**Predicted effects of side-chain replacements in a 94-residue minibinder against a Ferroplasma DUF427 domain protein**

An arginine in the middle of an exposed strand dominates the site studied here. Its long, positively charged side chain invites acidic partners, while the strand around it offers backbone groups for pairing and a valine for greasy contact. The target was a DUF427 domain-containing protein from Ferroplasma sp., and the binder was a minibinder of 94 residues.

Target sequence: MVHKIDYEKNGHHITVSPLKGRIKITLDGNTLAESTHALELKEDGYEKVYYIPLKDVKAEVIRSGTRTVCHYKGKASYYSMKLNDRIVKDAIWQYSDPSPEFTVLKDYVSFYTKNIDHVEISEE

Starting binder sequence: QEEKEEFLEAVLDAAEELEEEGSGLVQAEYNDNEDSPGPALVARFNDDGSFNVLIYDDADDLDFFDYDEEEADIVTAKSLEALLAIVREVIENQ

Modelled complex:
Amino acid sequence: MVHKIDYEKNGHHITVSPLKGRIKITLDGNTLAESTHALELKEDGYEKVYYIPLKDVKAEVIRSGTRTVCHYKGKASYYSMKLNDRIVKDAIWQYSDPSPEFTVLKDYVSFYTKNIDHVEISEE
Amino acid sequence: QEEKEEFLEAVLDAAEELEEEGSGLVQAEYNDNEDSPGPALVARFNDDGSFNVLIYDDADDLDFFDYDEEEADIVTAKSLEALLAIVREVIENQ
């Protein structure tokens, strides 16, 4: 069961909460992910981010050598997508080793907005 | 100080993975000042086992994976130990 996170440190706020309804993420007419168990992350200074259970990802993925370390959320690993006949590099991230406050994100991934045509959210 | 050590450990873990894989990069951001963004860096693994480290004073200057080397201070770290020393200095001087 996923519960809400309401994190604050040094005036920096991050919230994570269940997204109500069904989310569908597409690029070039391909469904990359579709879920009724997504999370919504809001962070000061950034656009809202949707996290999708790894099991609900439909895109074909390839592991990347890219890592990021966020002071607040921890270490993230990246994946590229095979889409039609091209590779979309570093399009997906997963907090493979999240900070303790964000362990709920471990089984979720998110998609870069620059690599998404459409995010559709609907009632079930 | 504990947060700085946790950050350094995470960067070390990521860099060790790059050595094992033989390629890749780590992008890291540290902010301990609520009034301004903190420093950021990109450590890129080289074929010879070294890292090229791009250092930015302001994390807002670092586009997500679209970074401009002309805006960075560039240093080569010849080992993981050297890399960590650079990262520690960067986060301790903010």

The arginine is target R67. In the starting model, binder helix 1 lay across it: E17 and E21 formed salt bridges with R67, E17 also reached target K75, and A14 rested between R67 and K75. Nearby on the helix, F7, A10 and V11 covered target V69, and E3 paired with target K9. Binder strand 1 (L25, Q27, E29) ran backbone to backbone along target G65 to H71, and two loop phenylalanines, F64 and F65, met target Y78 and Y112. Binder D13 sat close to target D97, a pairing of like charges. Structures and outcomes alike were computed, not measured: a model's judgement of each interface, rather than an assay, decided how every mutant ranked. Each mutant was built on the running best, which at first was the starting design.

The first mutant carried F7→L in helix 1. It was predicted to impair binding. Both side chains touched target V69, so the contact survived in kind, but leucine is smaller and lacks the aromatic ring, which probably left V69 less well covered. Binder F64 also lost its contact with target Y112. The starting design remained the running best.

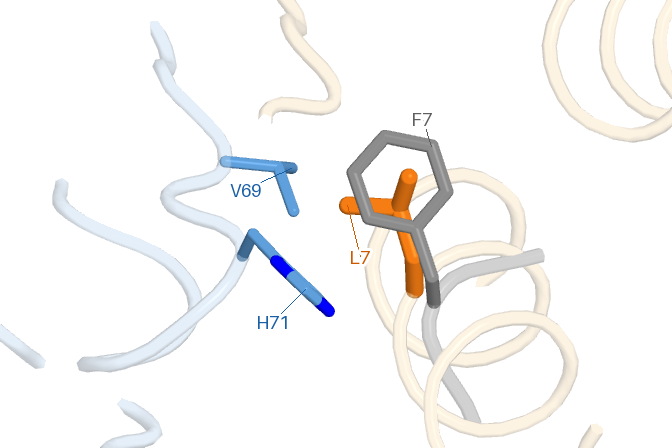
Close-up of F7→L, with the old side chain in gray, the new one in orange and target residues V69 and H71 in blue. Each close-up shows one of several predicted models, with close polar atoms joined by dashes; a bond that most other predictions lack is treated as absent in the text.

The next mutant combined E3→D at the start of helix 1 with Q27→V in strand 1. By the score it was level with the running best, which stayed unchanged. D3 kept the salt bridge to target K9 but, being one carbon shorter, no longer lay against it. V27 kept the backbone pairing with target R67 and V69 and added a side-chain contact with T68. A small loss and a small gain may have offset each other, though the pair was not separated.

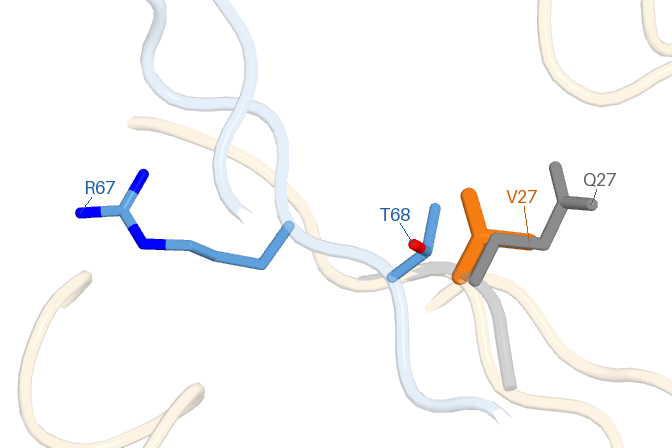
Close-up of Q27→V beside target residues R67 and T68.

L25→F, at the beginning of strand 1, was then joined with N52→E in strand 3. The double mutant was predicted to bind about as well as the running best and was not carried forward. F25 preserved the backbone bonds to target G65 and R67, and its larger ring reached T66. Residue 52 had no lasting contact with the target before or after. Elsewhere, F64 again lost Y112, which may have cancelled the gain at T66.

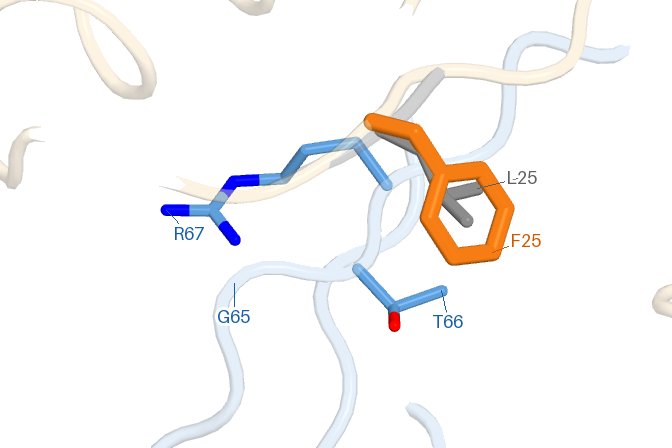
Close-up of L25→F beside target residues G65, T66 and R67.

F64→E exchanged a loop phenylalanine for an acid. Predicted binding was essentially unchanged, and the running best stood. F64 had rested on target Y78 and Y112; E64 kept only Y112. Swapping an aromatic side chain for a charged one without a clear penalty suggests that this position contributed little on its own.

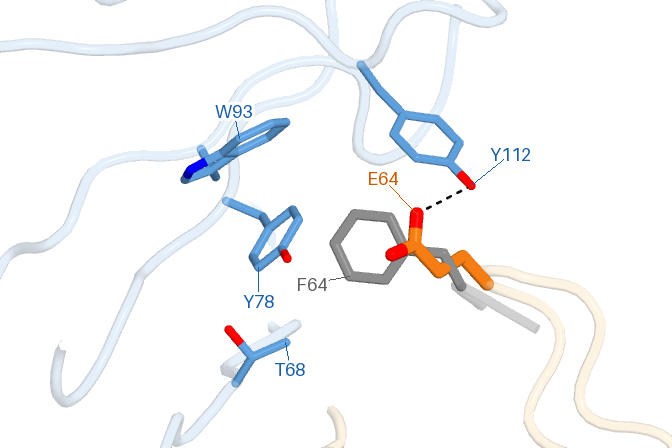
Close-up of F64→E with target residues T68, Y78, W93 and Y112.

In strand 1, E29→D was no better and no worse by the score, so it was set aside. E29 had paired through its backbone with target V69 and H71, whereas D29 kept only the bond to V69. The missing backbone bond had no visible cost in the prediction, and the contacts do not show why.

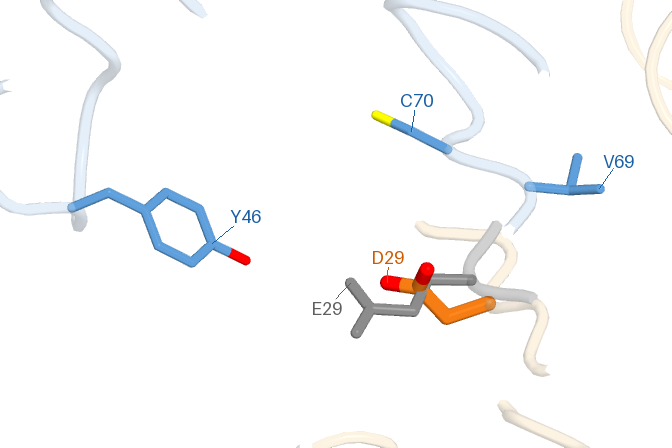
Close-up of E29→D with target residues Y46, V69 and C70.

Position 64 was tried again with F64→L. This replacement, too, left predicted binding about where it was, and the running best did not change. L64 held on to target Y78 but gave up Y112, the reverse of what glutamate had done. Phenylalanine, glutamate and leucine thus ranked alike, which strengthens the inference that the site is tolerant here.

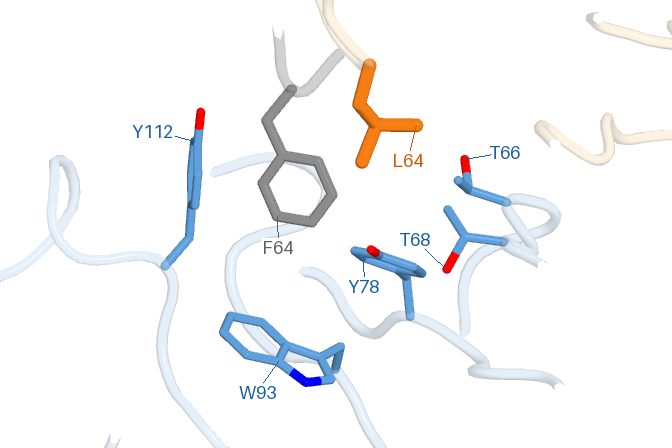
Close-up of F64→L with target residues T66, T68, Y78, W93 and Y112.

Two loop replacements followed together, E34→D and F65→M. The mutant matched the running best without displacing it. E34 had lain against target N10; D34 instead made a hydrogen bond to Y72. F65 had covered Y78 and Y112, while M65 made only glancing contact with T66 and D90. The unchanged neighbor F64 picked up contacts with T66 and D90, and N31 lost its backbone bond to Y72. The interface seems to have rearranged with gains and losses in rough balance.

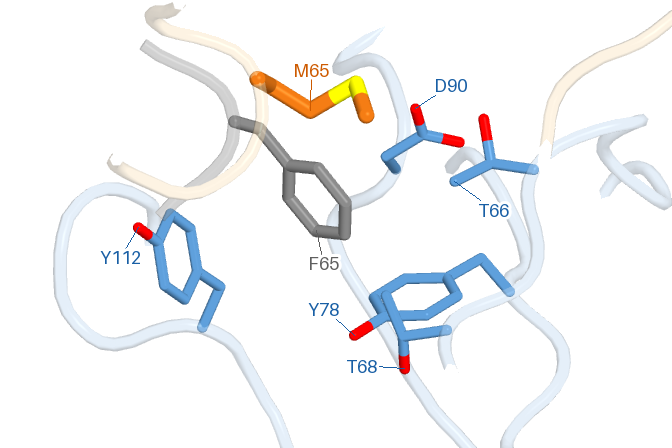
Close-up of F65→M with target residues T66, T68, Y78, D90 and Y112.

E6→R reversed the charge of a residue near the start of helix 1. It was predicted to improve binding, and R6 was carried forward in a new running best. E6 had made no lasting contact with the target; R6 formed a salt bridge with target E101. A positive side chain suits that acidic residue where a negative one would be repelled, which is the likely source of the gain.

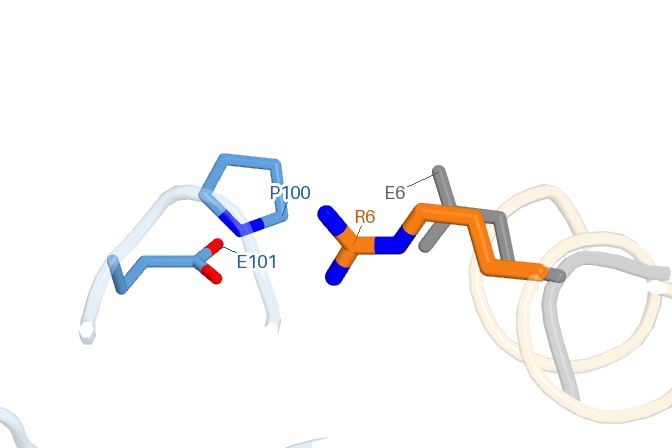
Close-up of E6→R beside target residues P100 and E101.

On this background, Q27→K was tested in the middle of strand 1. It made no real difference to predicted binding, and the running best kept Q27. The backbone pairing with target R67 and V69 was the same with either side chain, and R6 gained a contact with P100. As with valine earlier, what mattered at this position appeared to be the backbone more than the side chain.

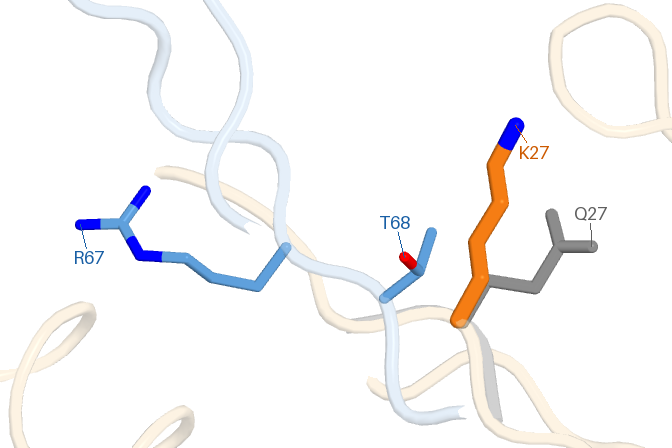
Close-up of Q27→K beside target residues R67 and T68.

Y30→Q/N31→W altered two neighboring loop residues just after strand 1. The pair was inferior by the score and was dropped. Q30 still lay against target H71, as Y30 had. N31 had made backbone hydrogen bonds to H71 and Y72; W31 lost both and only grazed H71. E17 also lost its packing against R67. The bulk of tryptophan may have pushed the loop out of place, but the two replacements were not tested apart.

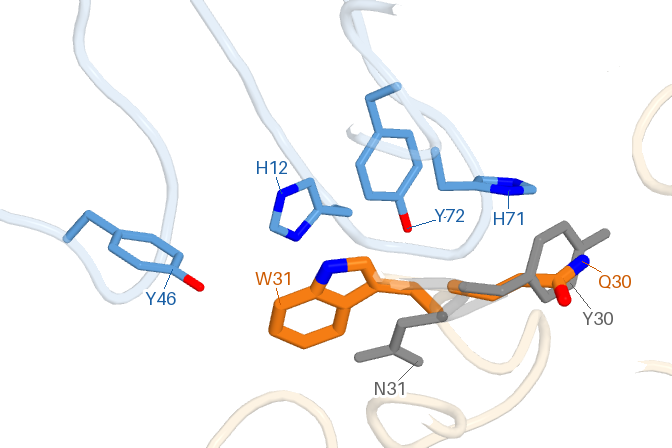
Close-up of Y30→Q and N31→W with target residues H12, Y46, H71 and Y72.

E29→Q removed a negative charge from strand 1 at almost constant size. It ranked level with the running best, which again stayed as it was. Q29 made the same backbone bonds to target V69 and H71 as E29. With no side-chain contact recorded for either residue, little change would be expected.

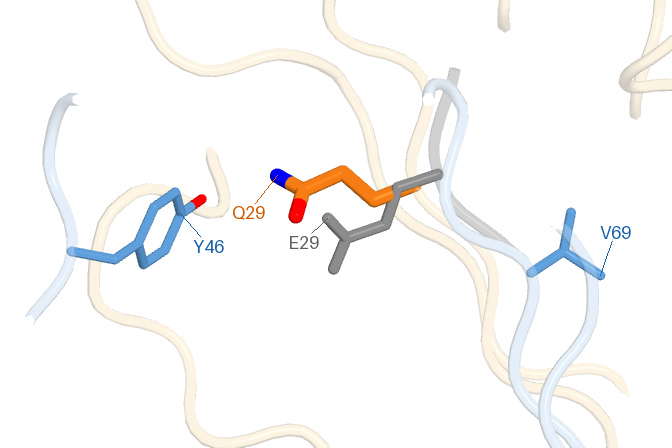
Close-up of E29→Q beside target residues Y46 and V69.

The next mutant joined L18→I, in helix 1, with D32→A, in the loop after strand 1. It was superior by the score, and both replacements entered the running best. I18 touched target G65 and R67 only lightly, just as L18 had. D32 had made a backbone hydrogen bond to N10; A32 lost it and brushed against Y72. These contacts do not explain the improvement, and it cannot be assigned to either replacement.

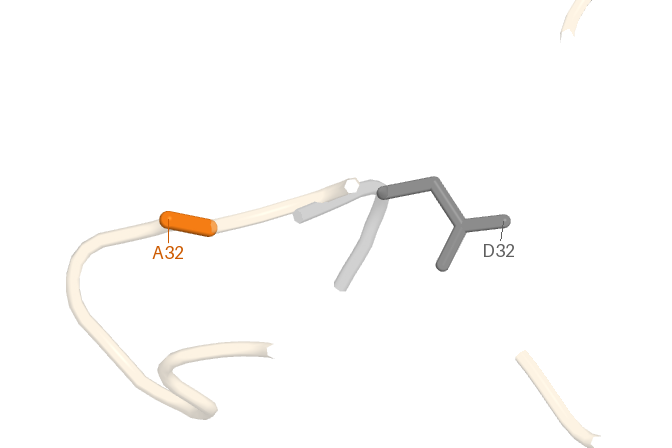
Close-up of D32→A, with the old binder laid onto the new pose and no target residue near enough to be drawn.

A14→G removed a single methyl group from the middle of helix 1. It was predicted to diminish binding severely, and the running best was kept. A14 had rested on target R67 and K75; with G14 the model no longer placed the binder on the target with confidence. Glycine offers no side chain for that contact and makes helices more flexible, so either effect could have contributed.

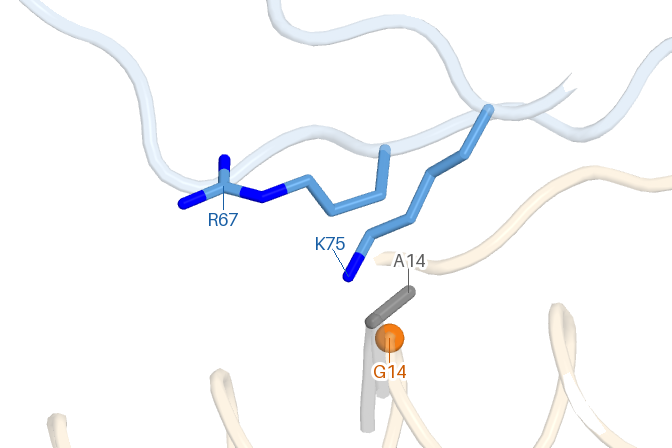
Close-up of A14→G beside target residues R67 and K75.

N93→S changed a residue near the end of the chain. Predicted binding barely moved, and the replacement was not kept. Neither side chain made a lasting contact with the target. Small new contacts appeared elsewhere, from F7 to H71, N33 to H12 and E34 to G45, but they brought no clear benefit.

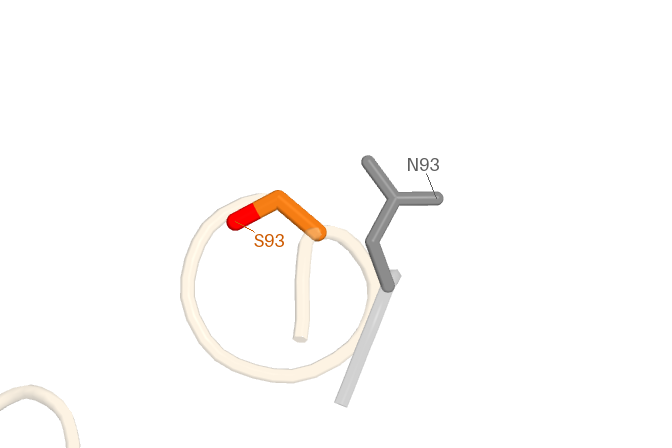
Close-up of N93→S, where no target residue is near enough to be drawn.

L25→I/E29→Q then changed two positions in strand 1. The mutant was predicted to boost binding and became the running best. I25 kept the backbone bonds to target G65 and R67 and added contact with T66; Q29 kept its bonds to V69 and H71. F7 gained H71, while V26 lost R67. Q29 alone had made no difference on an earlier background, which points toward I25 without proving it. Contact with T66 cannot be the whole reason, since F25 had made it too without a gain.

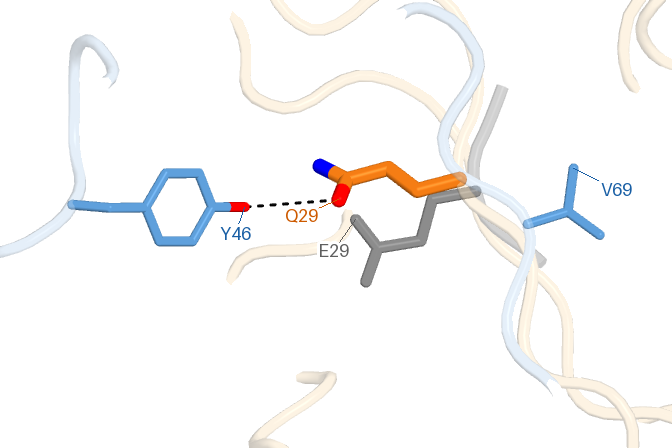
Close-up of E29→Q beside target residues Y46 and V69.

Finally, A14→Y put a large aromatic side chain where glycine had been tried. It was predicted to impair binding and was rejected. Y14 touched more of the target than A14, reaching R67, V69, K75 and A76 and forming a hydrogen bond to the backbone of A76. D13 exchanged its closeness to D97 for a salt bridge with K75, and A10 also met K75. Yet R6 lost P100 and E17 lost its packing on R67. The tyrosine was probably too large for the space, costing more nearby than it gained.

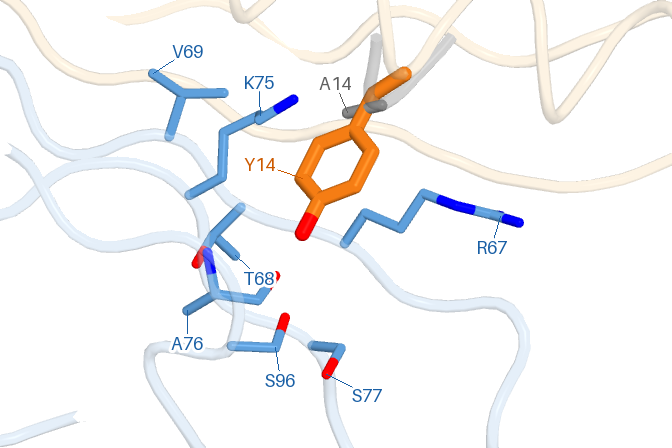
Close-up of A14→Y with target residues R67, T68, V69, K75, A76, S77 and S96.

The overall best was therefore the L25→I/E29→Q mutant, which also carried E6→R, L18→I and D32→A. It was predicted to bind far better than the starting design, with a confidently modelled interface.

Final binder sequence: QEEKERFLEAVLDAAEEIEEEGSGIVQAQYNANEDSPGPALVARFNDDGSFNVLIYDDADDLDFFDYDEEEADIVTAKSLEALLAIVREVIENQ

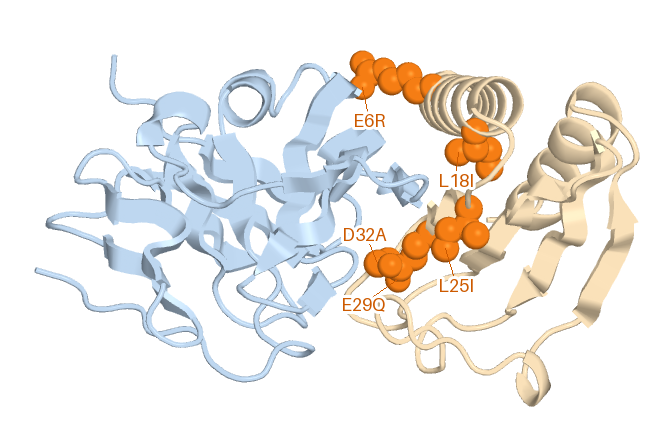
The whole final complex, with the target in pale blue, the binder in pale orange and the side chains that differ from the start as orange spheres.

For this target, the predictions favor a helix laid over R67 and a strand paired with the backbone from G65 to H71. Facing R67 and K75, the helix carries acids at E17 and E21, a sensible match of charge although neither was varied. Between them, position 14 wants a small side chain: alanine ranked above both glycine and tyrosine. Position 7 favors phenylalanine over leucine against V69, and position 6 favors a positive side chain that can reach E101. In the strand, the backbone bonds of residue 27 persisted with glutamine, valine or lysine at similar rank, and residue 29 was similarly forgiving. Isoleucine at 25 is a reasonable choice, though its benefit was seen only alongside Q29. Position 64 accepted very different side chains, so it is a poor place to seek large gains. What to avoid is a bulky or missing side chain at position 14, a smaller one at position 7, an acid facing E101 and, more tentatively, the Y30→Q/N31→W pair in the loop beside H71. D13, still near D97 in the final model, remains an untested like-charge contact.